Mutating a nanobody against the copper chaperone PCu(A)C

The target was the copper chaperone PCu(A)C from Nevskia: MPSRLTAACLAFATLLPFAASAHDYTTGKMKVLHPWTDPTPAGTASAPLRLRIVEIQADDRLLAAETPVAARIEVIPAAGDAEPGIALINGQDLKLGDEDARGGARLRLHGINTQLFFGREYPLNLHFAKAGMVEAGLIISDPE

The starting nanobody, numbered sequentially along its chain, was: EVQLVESGGGLVQAGGSLRLSCVASGITVESALLAWYRQPPGNERDWVATIVDDVIFYADSVKGRFTVSRDNAKNTLYLQMNSLEPEDTATYYCWDTRRNIWGQGTLVTVSS

Here is the predicted structure of the unmutated complex.
Amino acid sequence: MPSRLTAACLAFATLLPFAASAHDYTTGKMKVLHPWTDPTPAGTASAPLRLRIVEIQADDRLLAAETPVAARIEVIPAAGDAEPGIALINGQDLKLGDEDARGGARLRLHGINTQLFFGREYPLNLHFAKAGMVEAGLIISDPE
Amino acid sequence: EVQLVESGGGLVQAGGSLRLSCVASGITVESALLAWYRQPPGNERDWVATIVDDVIFYADSVKGRFTVSRDNAKNTLYLQMNSLEPEDTATYYCWDTRRNIWGQGTLVTVSS
Repeated sequence: MPSRLTAACLAFATLLPFAASAHDYTTGKMKVLHPWTDPTPAGTASAPLRLRIVEIQADDRLLAAETPVAARIEVIPAAGDAEPGIALINGQDLKLGDEDARGGARLRLHGINTQLFFGREYPLNLHFAKAGMVEAGLIISDPE
Repeated sequence: EVQLVESGGGLVQAGGSLRLSCVASGITVESALLAWYRQPPGNERDWVATIVDDVIFYADSVKGRFTVSRDNAKNTLYLQMNSLEPEDTATYYCWDTRRNIWGQGTLVTVSS
């Protein structure tokens, strides 16, 4: 059960251990950690969407994502992957949105329709082939 | 406004075949992210298959026996089930994953 006030105000810079993780989203065979993007000035149309998926216990694929703050989210497969979406491999953590991303797989927000202020959180739905829909949150945070 | 209606379930002997239909309204099956799930009696829903664009993902337990197809003119998604086993006994559901809308389900009973 996340503490939204704690996470929204000061959580990232001072994330001391608390009773529950505010930005971890668990489904039966995986854990989605801390989906986030940069603060954006007014007029920014596009931004990366970053997240990690850990504790992957069965192969799956991330096929689509939606958030009310963007017109669409592009799901970019790894180079050389002919199937739609981004593969999740049993036993391998997945990190999207930085240089360690497997084969260039990444997520990108397009058509951002509101200014994204640091510390805000918005709904984010992630759609997996096997796990189905994961209701998560998109936090607006500093680059790292 | 969005509805999914499954049909085609029934009683069949092991080794037999059935074809299930999911008729959609309020969405277009051609562009939707749709899935088949099943719920065995007294158990949780199990994933069966997902279709996105023209690519289909199957659960290992049904690969080679089940085939998903669609008829865009009839706005219908199909599940062809061959070589049925008693373990395939379940209520089968069609699901629009993006809208989180389920059909009412159709019961398949496979007898030994």

Every structure and binding effect described here is a computational prediction, not a measurement.

The first candidate, p.Phe57Met, produced weaker predicted binding than the starting design, which remained the reference, or best design so far. In the binder's CDR2, Phe57 lay against target residues Arg61, Leu63, Pro84 and Ala129. With methionine, the binder could not be placed reliably. A flexible chain probably covers that patch less well than a broad, rigid ring.

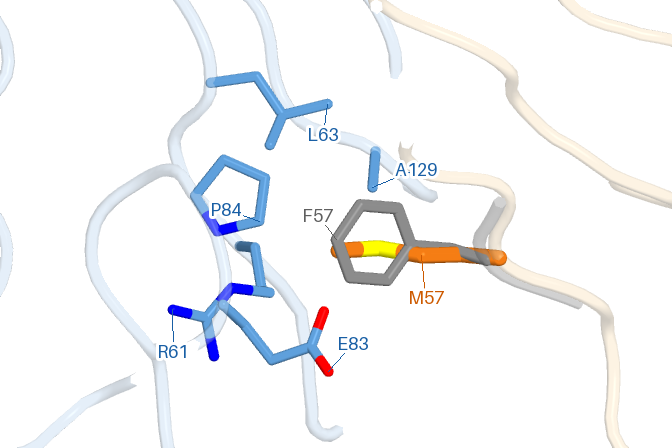
The p.Phe57Met site near target Arg61, Leu63, Pro84 and Ala129, with the old side chain gray, the new one orange and target residues blue. The close-ups each come from a single predicted structure, whose polar contacts are dashed; the text follows the consensus of the predictions, so the two can differ.

In the model, p.Leu33Gly made the binder hold on much less tightly. Leu33, in CDR1, rested on the target's His127. Glycine has no side chain to cover that ring, which may be why no dependable binding mode emerged.

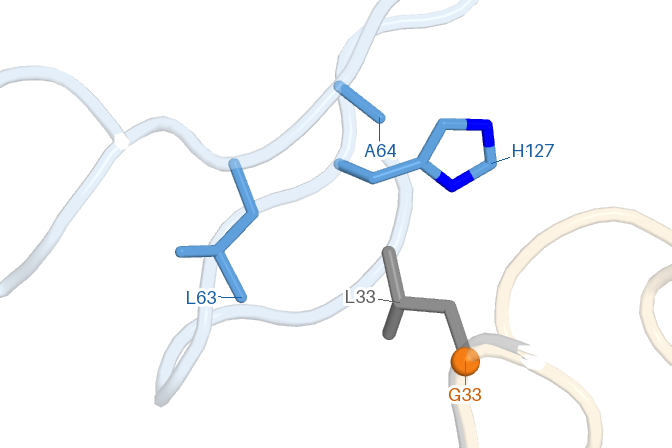
The p.Leu33Gly mutation overlaid on the reference pose, near target Leu63, Ala64 and His127.

With p.Thr97Tyr, predicted binding was far worse than the reference's. Thr97, in CDR3, only grazed target His127 and Met133, and the tyrosine variant had no trustworthy pose. Such light contact need not mean there is room for an aromatic ring.

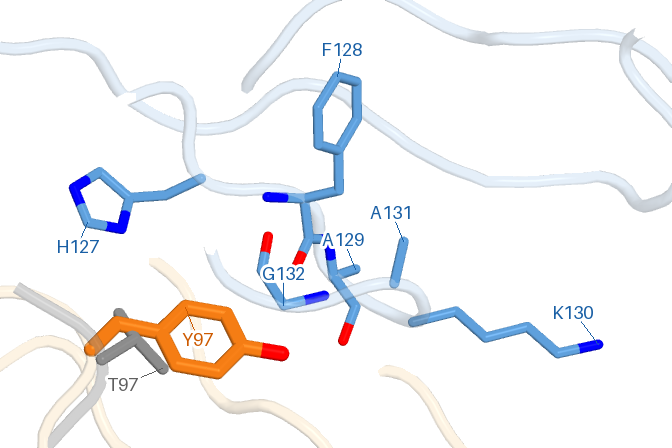
The p.Thr97Tyr mutation overlaid on the reference pose, beside target residues His127 to Gly132.

The computed effect of p.Val55Ile + p.Arg98Asp was a sharp drop in engagement. Val55 in CDR2 had touched target Pro84, while Arg98 in CDR3 had lain against His127 and formed a salt bridge with Glu66. The new complex was uncertain. Aspartate would put a negative charge near that glutamate, a plausible cause, though the two mutations were not separated.

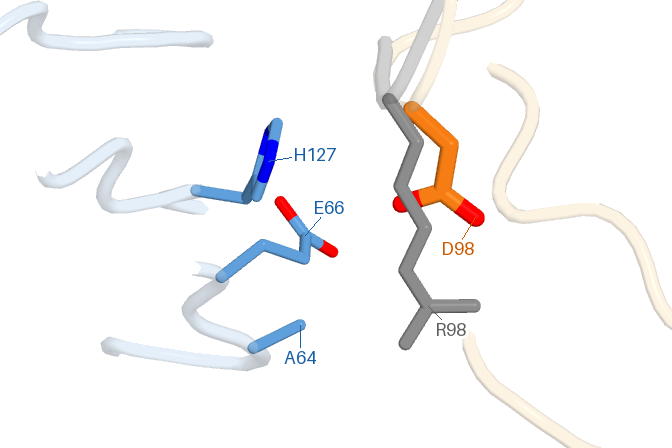
The p.Arg98Asp mutation overlaid on the reference pose, near target Glu66 and His127.

Modelling p.Leu33Asn + p.Thr97Ile suggested much poorer binding. Both original residues bordered target His127, and no convincing pose survived their replacement. Asparagine made a hydrophobic contact polar and isoleucine added bulk, so either could have been responsible.

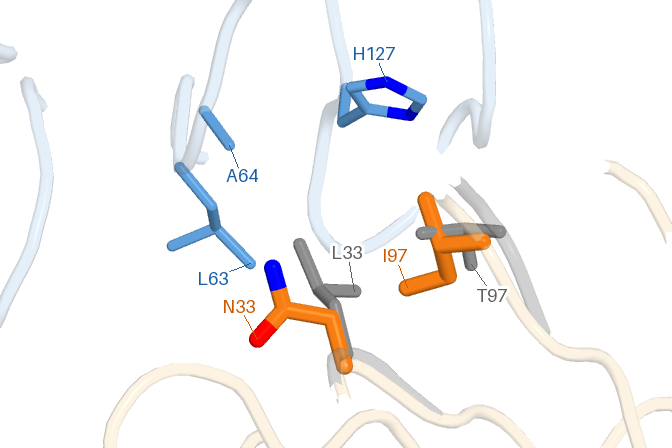
The mutations p.Leu33Asn + p.Thr97Ile overlaid on the reference pose, near target Leu63, Ala64 and His127.

On its own, p.Arg98Asn produced far weaker predicted binding, and the binder's placement became unreliable. Asparagine is neutral and too short to reproduce arginine's reach across target His127 to Glu66. Losing those contacts thus seemed costly even without introducing a repulsive charge.

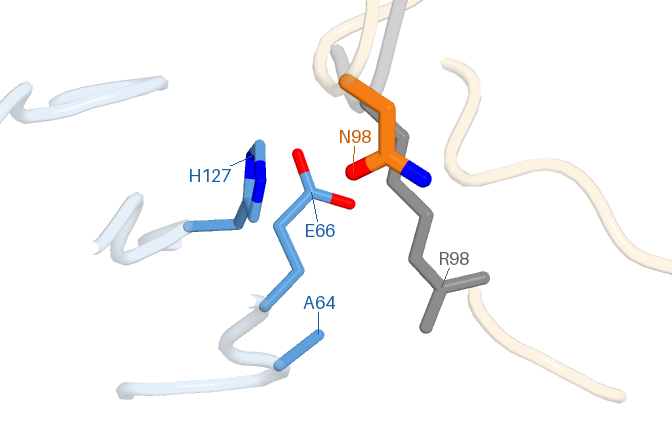
The p.Arg98Asn site, with target Ala64, Glu66 and His127.

The p.Leu33Asp candidate was predicted to stick much less tightly. Leucine's contact with target His127 gave way to no well-defined complex. A carboxylate is expensive to strip of water, and probably suited this spot poorly.

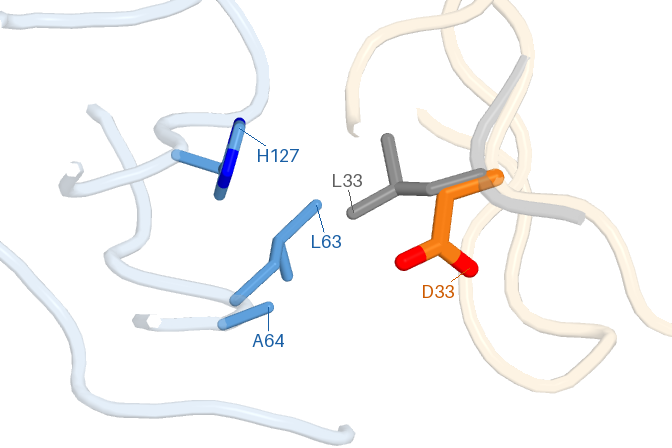
The p.Leu33Asp mutation overlaid on the reference pose, near target Leu63, Ala64 and His127.

For p.Val52Met + p.Thr97Ser, predicted binding was far better, and this candidate became the reference. In CDR2, Val52 had touched target Leu63 and Pro84, whereas Met52 kept only Leu63. Ser97 made a hydrogen bond to His127, which threonine had merely brushed. Shedding the methyl group may have let the hydroxyl approach the ring, but neither mutation was tested alone, so the gain belonged to the pair.

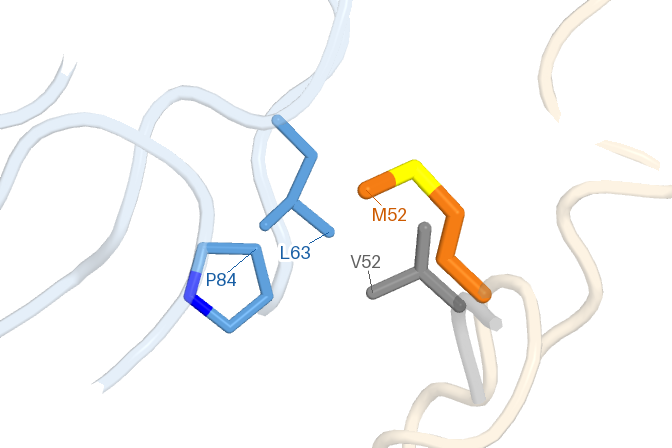
The p.Val52Met site, with target Leu63 and Pro84.

The computed effect of p.Thr50Phe + p.Val55Ile was greatly reduced engagement. Thr50, in CDR2, sat against target Ala129 and hydrogen-bonded to its backbone, and Val55 met Pro84. The variant had no credible pose. Phenylalanine lacks a hydroxyl and needs much more room, although the isoleucine may have contributed too.

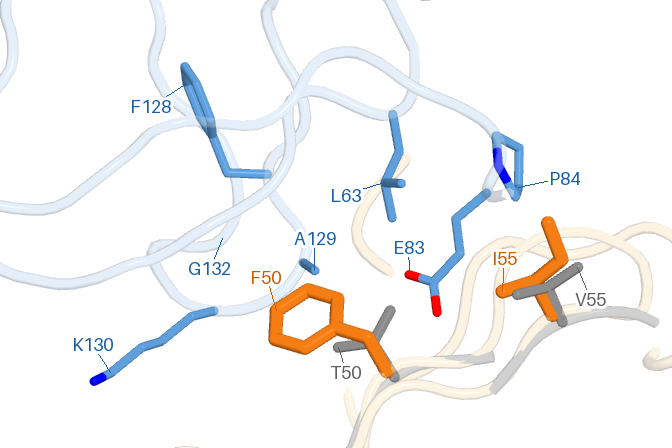
The mutations p.Thr50Phe + p.Val55Ile overlaid on the reference pose, near target Leu63, Pro84 and Ala129.

Modelling p.Leu33Phe pointed to much poorer binding. In the reference, Leu33 touched target Leu63 and His127, but Phe33 met Ala64 and His127, and the binder shifted. Its Met52 reached His127 and its Lys63 gained a salt bridge to target Glu83. Meanwhile Ser97 lost its hydrogen bond to His127, and binder Trp95 and Asn100 both left target Met133. The larger ring apparently levered CDR3 away, at a cost the new contacts did not repay.

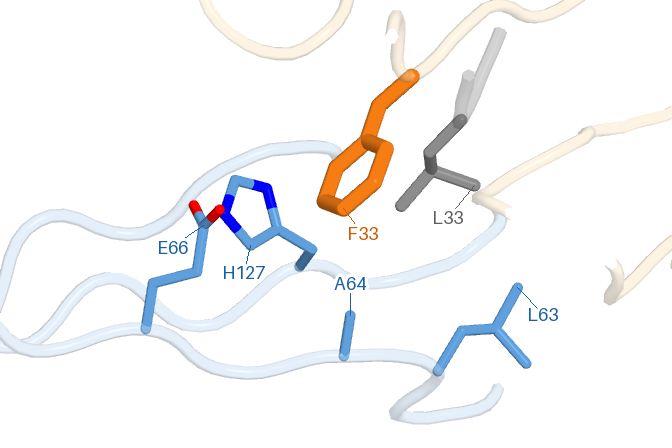
The p.Leu33Phe site, with target Leu63, Ala64, Glu66 and His127.

The pair p.Thr50Asn + p.Ser97Thr produced far weaker predicted binding, with the complex left in doubt. It altered both the binder's hydrogen bond to the target's Ala129 backbone and the one to His127. Both replacements can form such bonds, so geometry may have mattered more than polarity. Threonine at 97 had allowed a pose in the starting design, which cast some suspicion on Asn50.

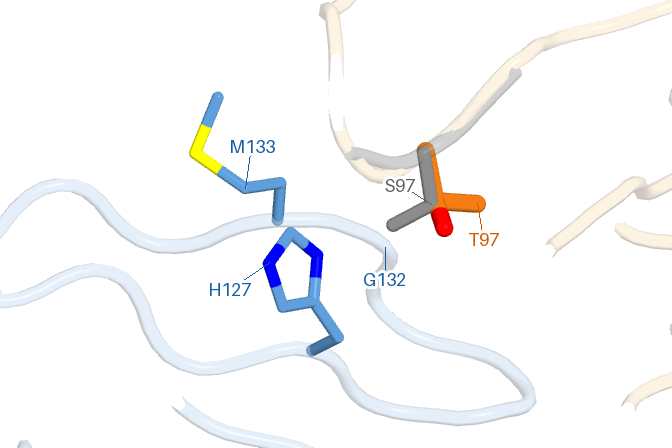
The p.Ser97Thr mutation overlaid on the reference pose, near target His127, Gly132 and Met133.

In the model, p.Thr50Ile + p.Val55Ile made the binder much less adherent, and no firm pose accounted for the contacts at target Ala129 and Pro84. Isoleucine keeps threonine's branching but trades its hydroxyl for a larger, nonpolar group. Since p.Val55Ile only ever appeared alongside another mutation, its own effect stayed unknown.

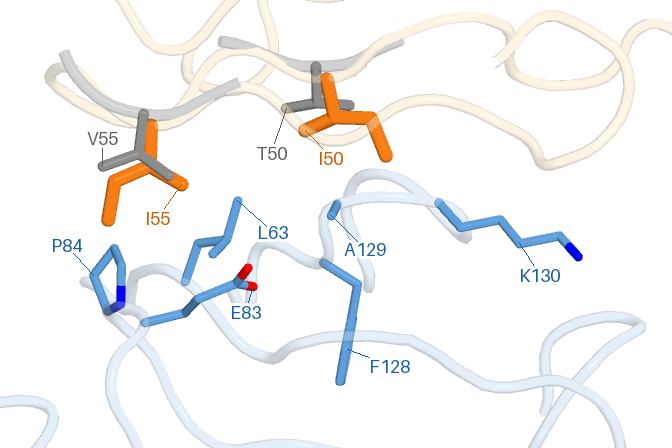
The mutations p.Thr50Ile + p.Val55Ile overlaid on the reference pose, near target Leu63, Pro84 and Ala129.

With p.Ser97Gly + p.Arg98Ser, predicted binding fell far below the reference's. The mutations removed the hydroxyl that bonded to target His127 and the charge that paired with Glu66. CDR3 presumably had little left to hold with, and the binder's position was unresolved.

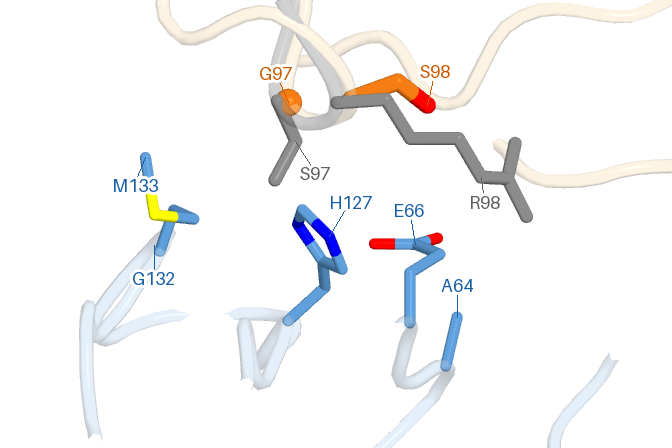
The mutations p.Ser97Gly + p.Arg98Ser overlaid on the reference pose, near target Glu66, His127 and Met133.

The computed effect of p.Asn100Val was improved engagement, and the mutation was carried into a new reference. Asn100, in CDR3, had leaned on target Met133, while valine only skimmed it, so the contacts did not explain the gain. Valine might steady the loop, or spare the cost of burying an amide beside methionine.

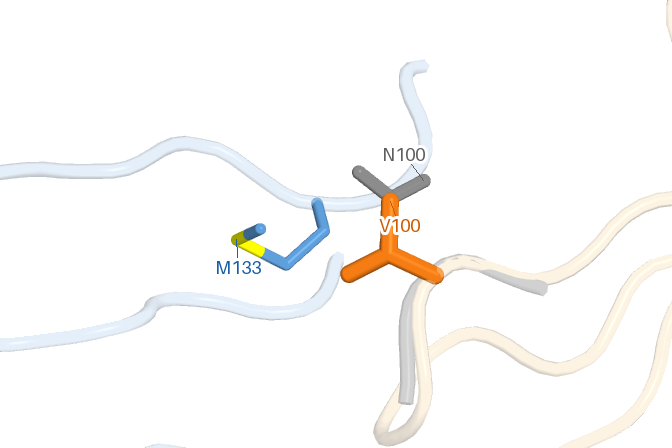
The p.Asn100Val site, with target Met133.

Modelling p.Thr50Met suggested much poorer binding, and gave no reliable pose. This time the residue facing target Ala129 was changed alone. As with the other replacements at 50, the side chain grew and lost its hydroxyl, so crowding, a lost hydrogen bond or both could have been the cause.

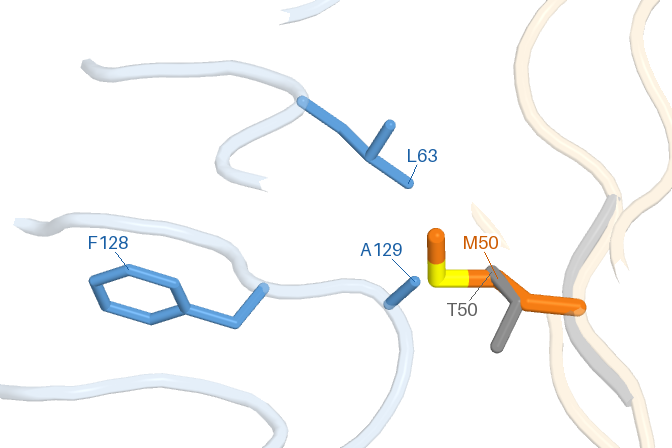
The p.Thr50Met mutation overlaid on the reference pose, near target Leu63, Phe128 and Ala129.

The pair p.Phe57Pro + p.Arg98Gly produced far weaker predicted binding and an ill-defined complex. It took away both the ring on the target's Leu63 and Pro84 patch and the salt bridge to Glu66. Each position had already proved sensitive alone, and proline and glycine could also have disturbed the binder's backbone.

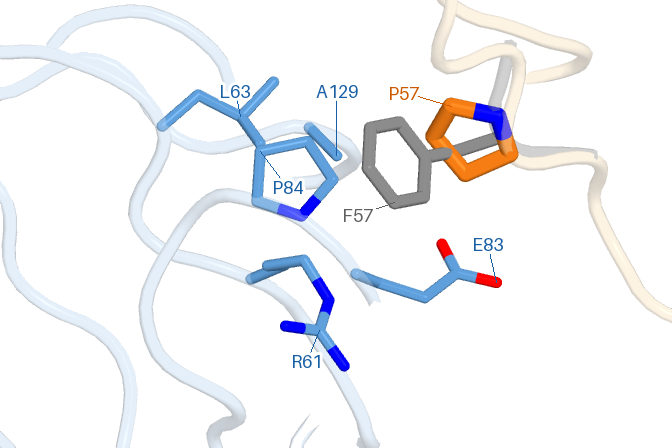
The p.Phe57Pro mutation overlaid on the reference pose, near target Arg61, Leu63, Pro84 and Ala129.

The p.Phe57Gly + p.Ser97Asp candidate was predicted to stick far less tightly, and could not be positioned with any certainty. Glycine would leave the patch under Phe57 bare, and aspartate replaced the small hydroxyl against target His127 with a larger, charged group. Their shares of the loss could not be told apart.

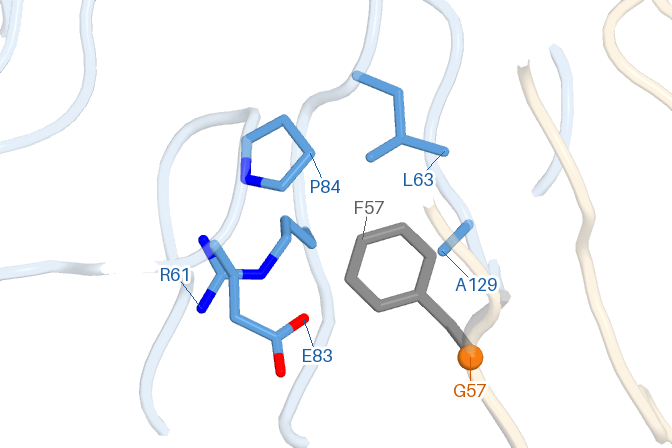
The p.Phe57Gly mutation overlaid on the reference pose, near target Arg61, Leu63, Pro84 and Ala129.

The best design overall carried p.Val52Met + p.Thr97Ser + p.Asn100Val. It had a confidently modelled interface and far better predicted binding than the start.

Its sequence was: EVQLVESGGGLVQAGGSLRLSCVASGITVESALLAWYRQPPGNERDWVATIMDDVIFYADSVKGRFTVSRDNAKNTLYLQMNSLEPEDTATYYCWDSRRVIWGQGTLVTVSS

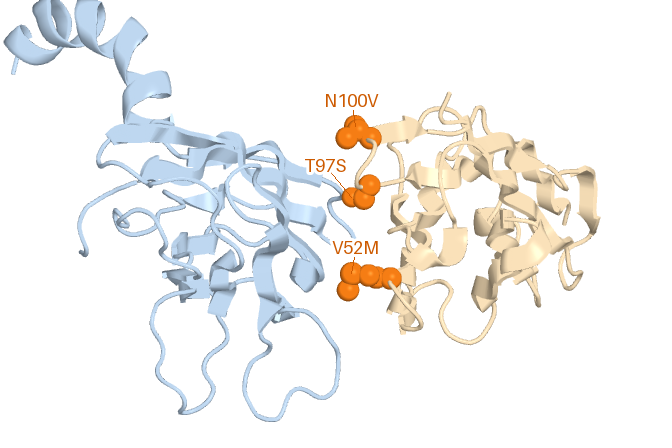
The final complex, with the target pale blue, the binder pale orange and the side chains that differ from the start as orange spheres.

For this target, the predictions favored a binder that surrounds His127 with a medium-sized aliphatic leucine at 33, a small hydrogen-bonding serine at 97, and a long, positive arginine at 98 that also pairs with target Glu66. They favored an aromatic ring at binder position 57 over target Arg61, Leu63, Pro84 and Ala129, with Met52 and Val55 adding nonpolar contact nearby. Ser97 and Met52 were supported only as a pair, and valine was preferred to asparagine at 100 despite making little contact.

The target's backbone at Ala129 and Lys130 was held by hydrogen bonds from binder Thr50 and the framework residues Trp47 and Tyr37, the latter two never varied. The predictions argued against enlarging position 50, putting bulk at 97, giving up the ring at 57 or the arginine at 98, and making position 33 tiny, polar or aromatic.